A histidine on a helix crowded with acidic residues marked the centre of this site, on a DUF6664 domain-containing protein from Bacillota. The binder was an antibody Fv, numbered here sequentially along each chain. All structures and binding effects described below were computed, and none was measured.

Target: MRIDDIDIYKLPRWMEGIFEEVEQICYETLEEESEFYKGVLEETHELLDKYDFLSTIADHDEIREPMNLSISEVQALSRFWVLETDRMSMEMVQMYLLGCRHMWELMELLGIKIN

Starting design: VH: EVQLVESGGGLVQPGGSLRLSCAASGFKIKNYPMHWVRKAPGKGLEWVARIEAYYNRIRYADSVKGRFTISADTSKNTAYLQMNSLRAEDTAVYYCSRSKSVTDYSFAYWGQGTLVTVSS VL: DIQMTQSPSSLSASVGDRVTITCRASQDINNKLAWYQEKPGKAPKLLIYSATTLQSGVPSRFSGSRSGTDFTLTISSLQPEDFATYYCQQSRFFPLTFGQGTKVEIK

Predicted complex (target, then binder):
């Protein structure tokens, strides 16, 4: 199965509920185990609280007028992008690890042992 | 100043529906976990649901899963609890609350509560 | 689900007394425990978060402590405004859960 065989905007029925559960486990595991991940979330939301223009960009709201950003605002945008990239990267790695764990658990349930 | 104002409570028959609203001011609800917590007569506090609108993450207590829907309208800075298939045990004062932070789910701010009574 | 066992369920005390309320978590919750005060007709008020940190605006006579999965709220010298119901709440795992409450009454 290739990624383009899956409609990411309308997941297959067999995946719909399971993907939500897996995502929740992913987030909870990262929050429990990674002080770095929590720091990324906290700094992201500090920036969102401080800079209204970041919320507009993050929401993909329609921008109807030009924006003039100070150098500090541009630096905040750059930092925000790094934080969001870091969060998504850690979540992707954790999802991979969770997939490996579920495959191992399935093998155990089926009585398959690797010697 | 952070303020939360609940509305939409009332008397409803079993099997009926109500929609609760939580109008927020002093912060953007998109940036904080928002919760509904209830207190039934003669009972303690029970967490009902959470929404993190920024990440579109939602959780429900098992007692309401499939019957209640939490949502947020960030343009109105308002959270909602749609309550369907109401039962007598859903009778309670419903509070809207905001978490301390995106990573600390202590209930730092509370509204005044709105009473929901489910009775024939 | 994490069960929070709170004791006592009620107590009677006089102004000036030292009051201790305990809460035990059924699993390790680290320091992710909060204490609330609830008075009749009013919303709960956060007193302590992260087990030991006093919320802004809360009098210093309130304190929290932790020993493993056992948590304690202490009121060092009870005041007339402290007669209320107190709840603990764990904030580490969903579903978020409360203790059953402790009612502090005038003796």
């Amino acid at each position: 199965m290739r990624i383009d065989d899956i409609d990411i905007y309308k997941l297959p029925r067999w995946m719909e509920g399971i993907f939500e559960e897996v995502e929740q486990i992913c987030y909870e595991t990262l929050e429990e185990e990674s002080e770095f991940y929590k720091g990324v979330l906290e700094e992201t939301h500090e920036l969102l609280d401080k800079y209204d223009f970041l919320s507009t960009i993050a929401d993909h709201d329609e921008i109807r007028e030009p924006m003039n950003l100070s150098i500090s605002e541009v630096q905040a945008l750059s930092r925000f992008w790094v934080l969001e990239t870091d969060r998504m990267s850690m979540e992707m790695v954790q999802m991979y690890l969770l997939g490996c764990r579920h495959m191992w658990e399935l093998m155990e349930l089926l009585g398959i042992k690797i010697n | 100043e952070v303020q939360l104002v609940e509305s939409g409570g009332g008397l409803v028959q079993p099997g009926g529906s109500l929609r609760l609203s939580c109008a927020a001011s002093g912060f953007k609800i998109k940036n904080y976990p928002m919760h509904w917590v209830r207190k039934a007569p003669g009972k303690g506090l029970e967490w009902v649901a959470r929404i993190e609108a920024y990440y579109n993450r939602i959780r429900y207590a098992d007692s309401v899963k499939g019957r209640f829907t939490i949502s947020a309208d960030t343009s109105k800075n308002t959270a909602y609890l749609q309550m369907n298939s109401l039962r007598a045990e859903d009778t309670a004062v419903y509070y809207c609350s905001r978490s301390k932070s995106v990573t600390d789910y202590s209930f730092a701010y509370w509204g005044q509560g709105t009473l929901v009574t489910v009775s024939s | 689900d994490i069960q929070m066992t709170q004791s006592p369920s009620s107590l009677s005390a006089s102004v000036g007394d030292r009051v201790t309320i305990t809460c035990r978590a059924s699993q390790d919750i680290n320091n992710k425990l909060a204490w609330y005060q609830e008075k009749p007709g009013k919303a709960p008020k956060l007193l302590i978060y992260s087990a030991t940190t006093l919320q802004s605006g809360v009098p210093s006579r309130f304190s929290g402590s932790r020993s493993g999965t056992d948590f304690t709220l202490t009121i060092s010298s009870l005041q007339p405004e402290d007669f209320a119901t107190y709840y603990c709440q764990q904030s580490r795992f969903f579903p978020l859960t409360f203790g059953q409450g402790t009612k502090v009454e005038i003796k």

At the outset, that histidine, target H45, was surrounded by heavy-chain N31, Y54, Y55 and V102. Heavy-chain K28, K30 and R59 formed salt bridges with target D52, D59 and E28, respectively. Each trial modified the working design, the best found up to that point.

Following heavy-chain Y32→F and Y55→N, predicted binding was reduced. In CDR-H1, Y32 had hydrogen-bonded to target D49. In CDR-H2, Y55 had lain against target L41, H45 and R87 and hydrogen-bonded to H45. Phenylalanine lacks the hydroxyl and asparagine the ring, so either loss could have mattered. The variant had no reliable pose and was dropped.

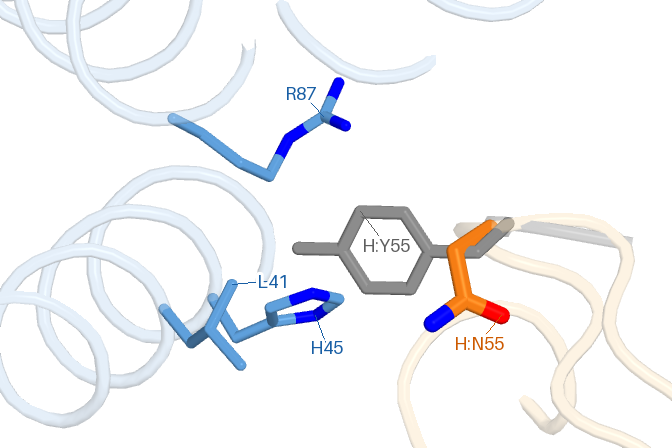
Heavy-chain Y55→N near target L41, H45 and R87, with the old side chain gray, the new one orange and target residues blue. These views use one predicted model apiece and draw its polar contacts as dashes; the text counts only contacts that most of the models share.

In the presence of heavy-chain A108→D and light-chain L33→F, predicted binding appeared essentially unaffected. Neither position, in CDR-H3 and CDR-L1 respectively, held a steady contact before or after. Changes elsewhere may have cancelled: heavy-chain R50 gained a salt bridge to target E31, for example, while heavy-chain Y54 lost target E84. The starting design was retained.

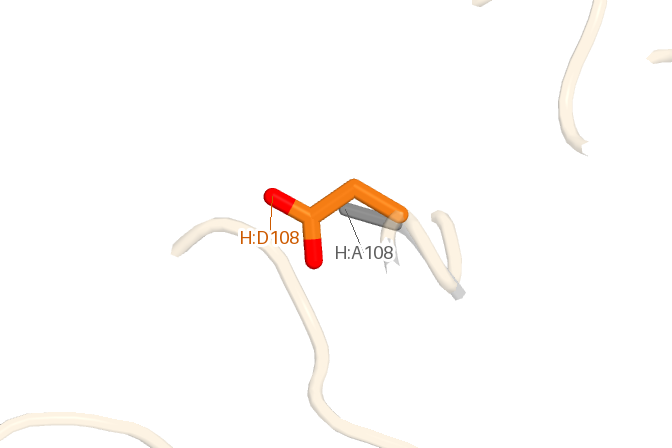
Heavy-chain A108→D, with no target residue close enough to be drawn.

The predicted affinity of the heavy-chain N31→Q and E52→F variant came out ahead of the working design. In CDR-H1, the longer Q31 kept the backbone hydrogen bond to target H45 and traded a bond to D49 for another to H45 and packing against L48. In CDR-H2, E52 had made no steady contact, whereas F52 rested on target H45. An aromatic ring plausibly suited this acidic surface better than a carboxylate, although the individual effects were not separated. Both substitutions were carried forward.

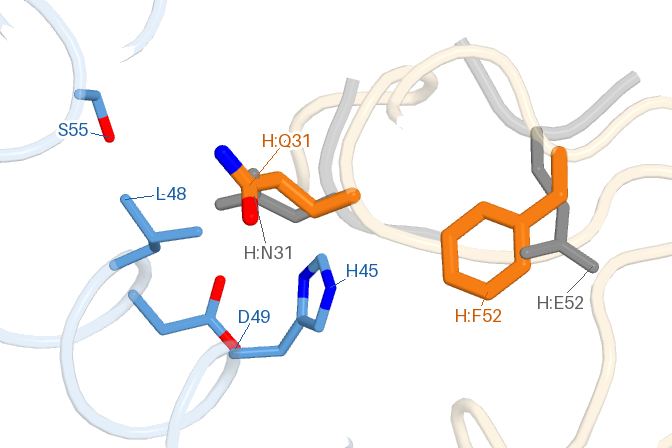
Heavy-chain N31→Q and E52→F with target H45, L48, D49 and S55.

Following heavy-chain Y32→F and R57→G, modelled binding was greatly reduced. Y32 again gave up the hydroxyl that could bond to target D49. R57, in CDR-H2, had lain along target Y27, paired with E31 and E91 and hydrogen-bonded to Y37, despite the like charge of nearby R87. Glycine offered nothing in its place and may have loosened the loop. No dependable pose emerged, and the pair was discarded.

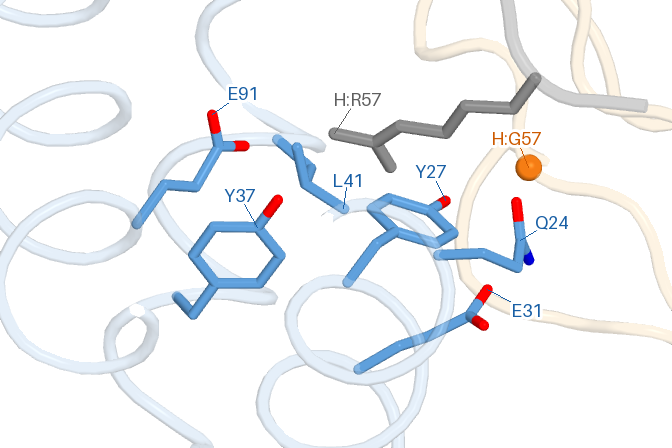
Heavy-chain R57→G with target Q24, Y27, E31, Y37, L41 and E91.

With heavy-chain Y55→N and R59→N, predicted binding appeared sharply diminished. Besides removing the ring beside target H45, this took away a CDR-H2 arginine that had touched target Q24 and paired with E28. Short, neutral asparagines could probably replace neither, and the variant could not be placed with confidence.

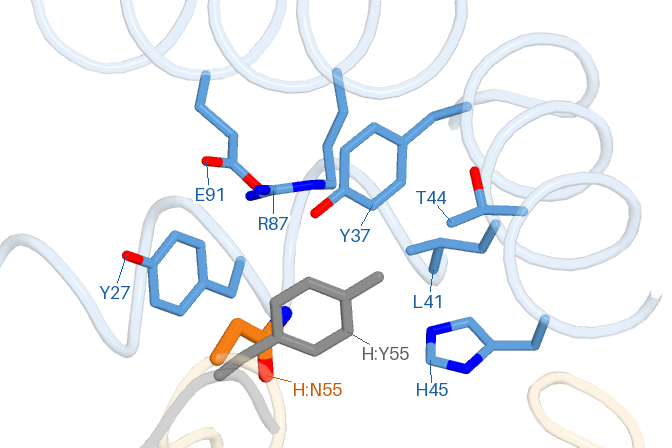
Heavy-chain Y55→N amid target residues including L41, H45 and R87.

The computed affinity of the heavy-chain Y32→H and Y55→E variant came out far behind. Histidine has a shorter reach than the tyrosine that had bonded to target D49. Glutamate might in principle have paired with target R87, but it sacrificed the ring against L41 and H45 and brought negative charge near E91. The pose was unresolved, so these explanations remained inferences.

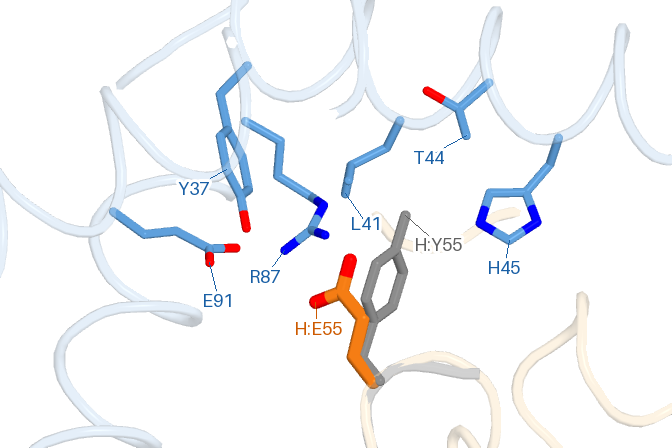
Heavy-chain Y55→E near target L41, H45, R87 and E91.

Following heavy-chain R57→K and T103→Q, predicted binding fell steeply, leaving no credible pose. Lysine preserved the charge but lacked the flat group with which arginine had met target Y27. In CDR-H3, T103 had nestled against target K38, L41 and E42 and hydrogen-bonded to E42, a fit that the longer glutamine may have spoiled.

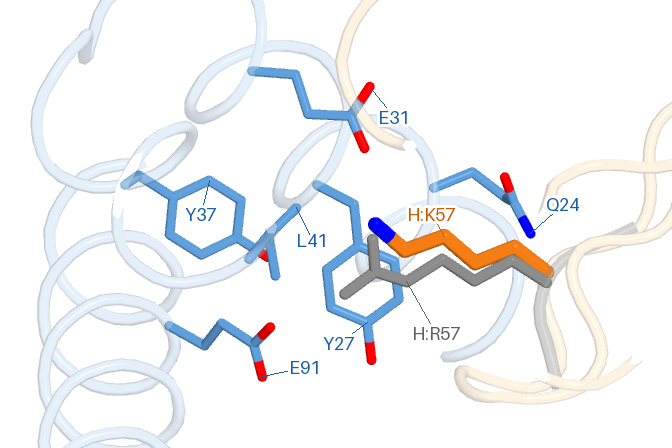
Heavy-chain R57→K with target residues including Y27, E31 and E91.

In the presence of heavy-chain R50→I and F52→S and light-chain K32→F, modelled binding appeared much diminished. R50, in CDR-H2, had only grazed target Q24, and F52 had covered target H45. Replacing K32 in CDR-L1 removed a like charge near target K38, but any benefit may have been outweighed by losing the F52 ring and some positive charge facing an acidic target. No trustworthy pose was found.

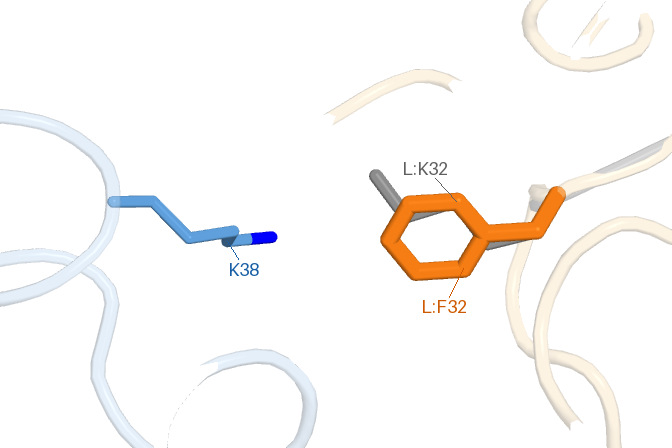
Light-chain K32→F beside target K38.

The predicted affinity of the heavy-chain I58→E and S101→Q variant came out far behind, without a settled pose. I58 in CDR-H2 had merely brushed target Q24, and S101 in CDR-H3 had no steady partner, so the contacts did not explain the loss. Added negative charge or altered loop shape may have contributed. The working design still carried only heavy-chain N31→Q and E52→F.

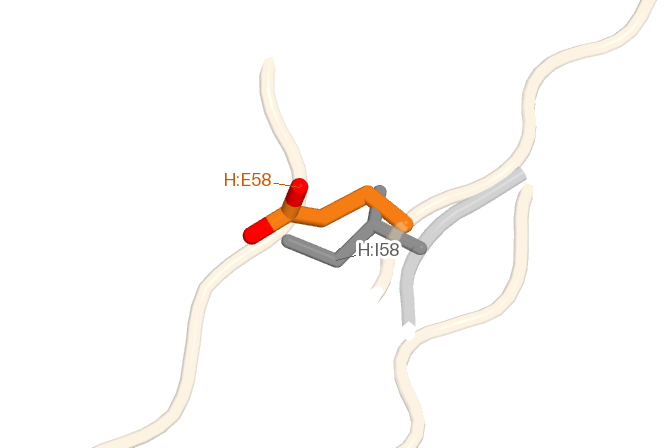
Heavy-chain I58→E, with no target residue within drawing range.

Following heavy-chain Q31→E and R57→Y, predicted binding was enhanced. The new glutamate kept a hydrogen bond to target H45 and lay against L48 and D49. Y57 gave up the arginine's salt bridges and settled against target E23, Q24 and Y27. Broad packing and relief from repulsion by target R87 may have compensated, suggesting that this position did not require a charge. Heavy-chain K28 also gained hydrogen bonds to the backbone of target L48 and D49. Meanwhile, heavy-chain Y32 lost its bond to D49, and light-chain F93 left target E32. Both substitutions entered the working design.

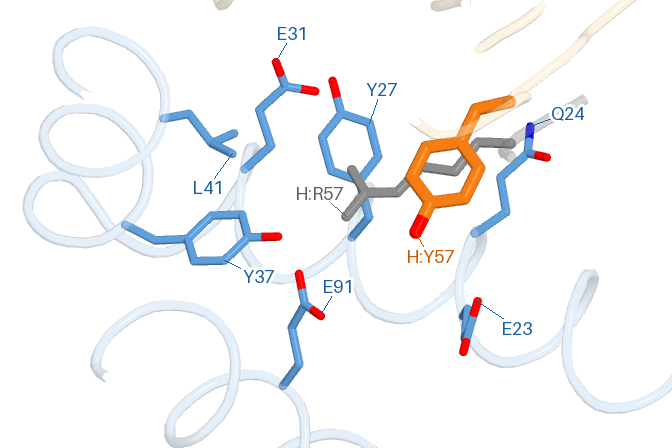
Heavy-chain R57→Y with target residues including E23, Q24, Y27 and E31.

With heavy-chain Y55→R and T103→S, computed binding appeared severely diminished, and the pose became uncertain. Arginine replaced the ring on target H45 and would have placed a positive charge near target R87. Serine kept a hydroxyl for target E42 but lacked the methyl group that probably helped T103 fit against target E31, K38 and L41.

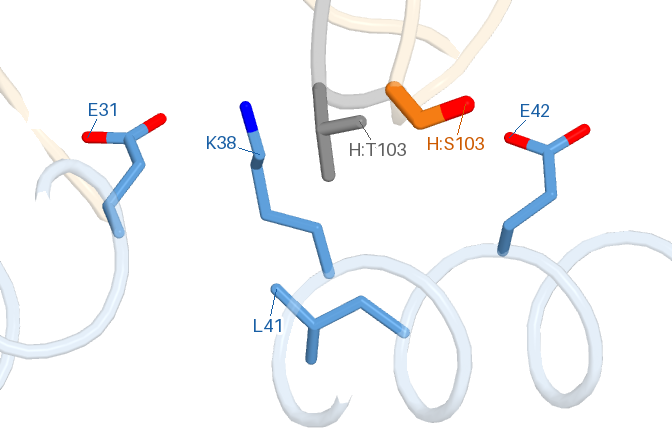
Heavy-chain T103→S with target E31, K38, L41 and E42.

The modelled affinity of the heavy-chain K30→R, E31→F and T103→V variant came out far behind. In CDR-H1, arginine could in principle have kept the salt bridge from K30 to target D59. The other substitutions removed hydrogen-bonding groups: phenylalanine lacked one for target H45, and valine, though shaped like threonine, lacked one for target E42. Without a reliable pose, the cause could not be narrowed further.

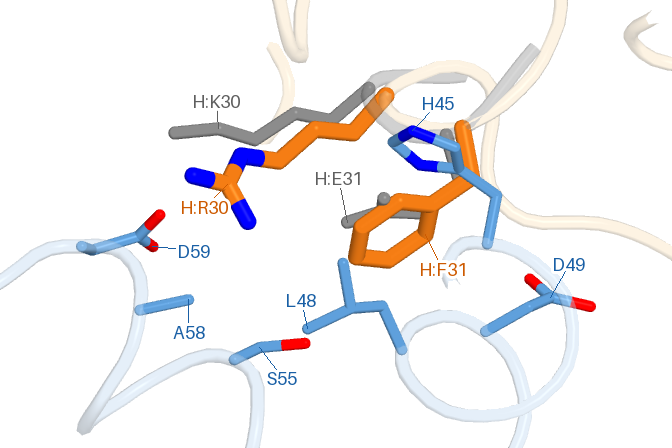
Heavy-chain E31→F and K30→R near target H45, L48, D49 and D59.

Following heavy-chain K28→R, E31→F and F52→H, predicted binding was greatly reduced, again with no convincing pose. K28 in CDR-H1 had paired with target D52 and hydrogen-bonded to S55 and the backbone of L48 and D49, an arrangement that a bulkier arginine might not reproduce. Position 31 again lost its polar tip, and histidine offered a smaller, more polar ring where F52 had met target Y27 and H45.

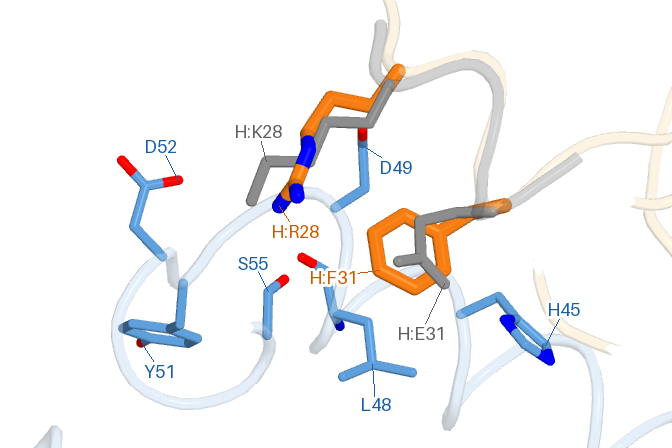
Heavy-chain K28→R and E31→F near target H45, L48, D49, D52 and S55.

In the presence of heavy-chain Y54→T and Y55→R, modelled binding appeared strongly diminished. These CDR-H2 neighbours had flanked target H45, with Y54 extending to L48 and A58, and Y55 to L41 and R87. Removing both rings probably stripped away much of the central packing, and no stable placement was found.

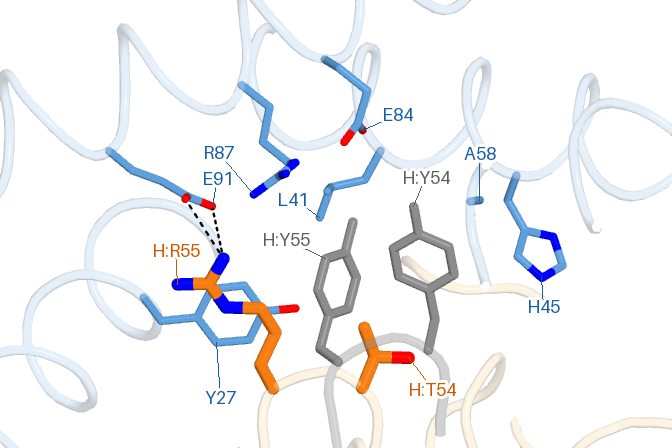
Heavy-chain Y55→R and Y54→T with target residues including L41, H45, A58 and R87.

The predicted affinity of the variant with heavy-chain E31→Q and S99→G and light-chain F93→R came out ahead. Q31 kept the glutamate's contacts with target H45, L48 and D49, without a negative charge beside D49. Position 99 in CDR-H3 had no steady contact in either form. In CDR-L3, R93 formed a salt bridge with target E32, where F93 had lost touch. Light-chain R92 also gained a bond to that residue's backbone, and heavy-chain Y105 packed against target E31, while heavy-chain R59 lost a salt bridge to target E21. Better charge matching was a plausible explanation, though no substitution was tested alone. All three were kept.

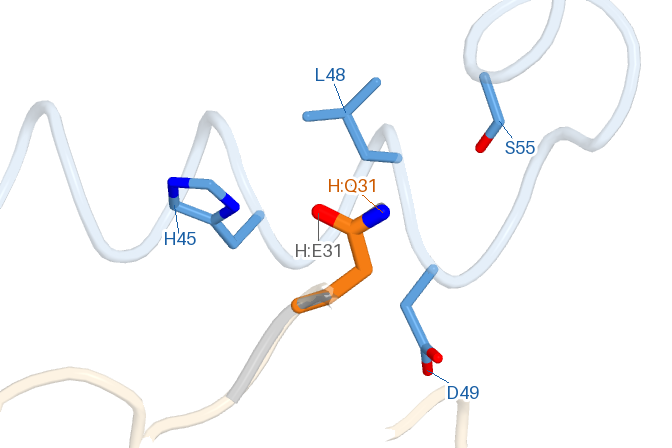
Heavy-chain E31→Q with target H45, L48, D49 and S55.

This design was the best overall, with a confidently modelled interface and predicted binding far better than at the start. It carried heavy-chain N31→Q, E52→F, R57→Y and S99→G and light-chain F93→R.

Final design: VH: EVQLVESGGGLVQPGGSLRLSCAASGFKIKQYPMHWVRKAPGKGLEWVARIFAYYNYIRYADSVKGRFTISADTSKNTAYLQMNSLRAEDTAVYYCSRGKSVTDYSFAYWGQGTLVTVSS VL: DIQMTQSPSSLSASVGDRVTITCRASQDINNKLAWYQEKPGKAPKLLIYSATTLQSGVPSRFSGSRSGTDFTLTISSLQPEDFATYYCQQSRRFPLTFGQGTKVEIK

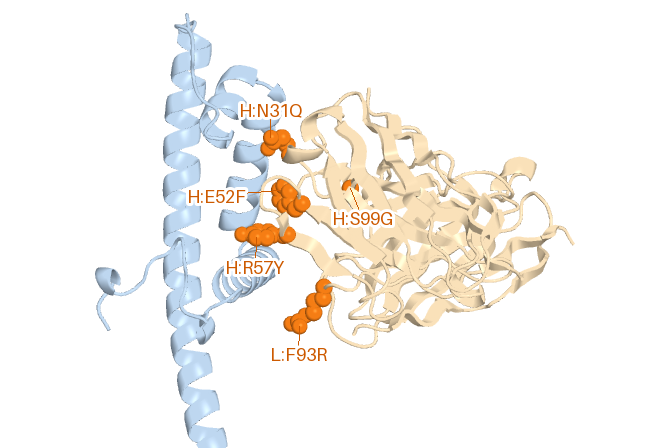
The final complex, with the target pale blue, the binder pale orange and side chains that differ from the start as orange spheres.

For this target, the predictions favored aromatic rings around H45, supplied by heavy-chain F52, Y54 and Y55, with Y57 extending the packing along target Y27. They favored a long polar side chain at heavy-chain position 31 for hydrogen bonding to H45, and threonine at 103, combining compact packing with a hydroxyl for target E42. Around this core, they favored positive charges facing acids: heavy-chain K28 at target D52, K30 at D59, R50 and R59 at E28, and light-chain R92 and R93 at E32.

The predictions disfavored every variant that replaced heavy-chain Y55, Y32 or T103, removed the F52 phenyl ring or put phenylalanine at position 31. Even conservative exchanges between lysine and arginine appeared only in weaker variants. Because substitutions always came in groups, these cautions applied most firmly to the combinations tried.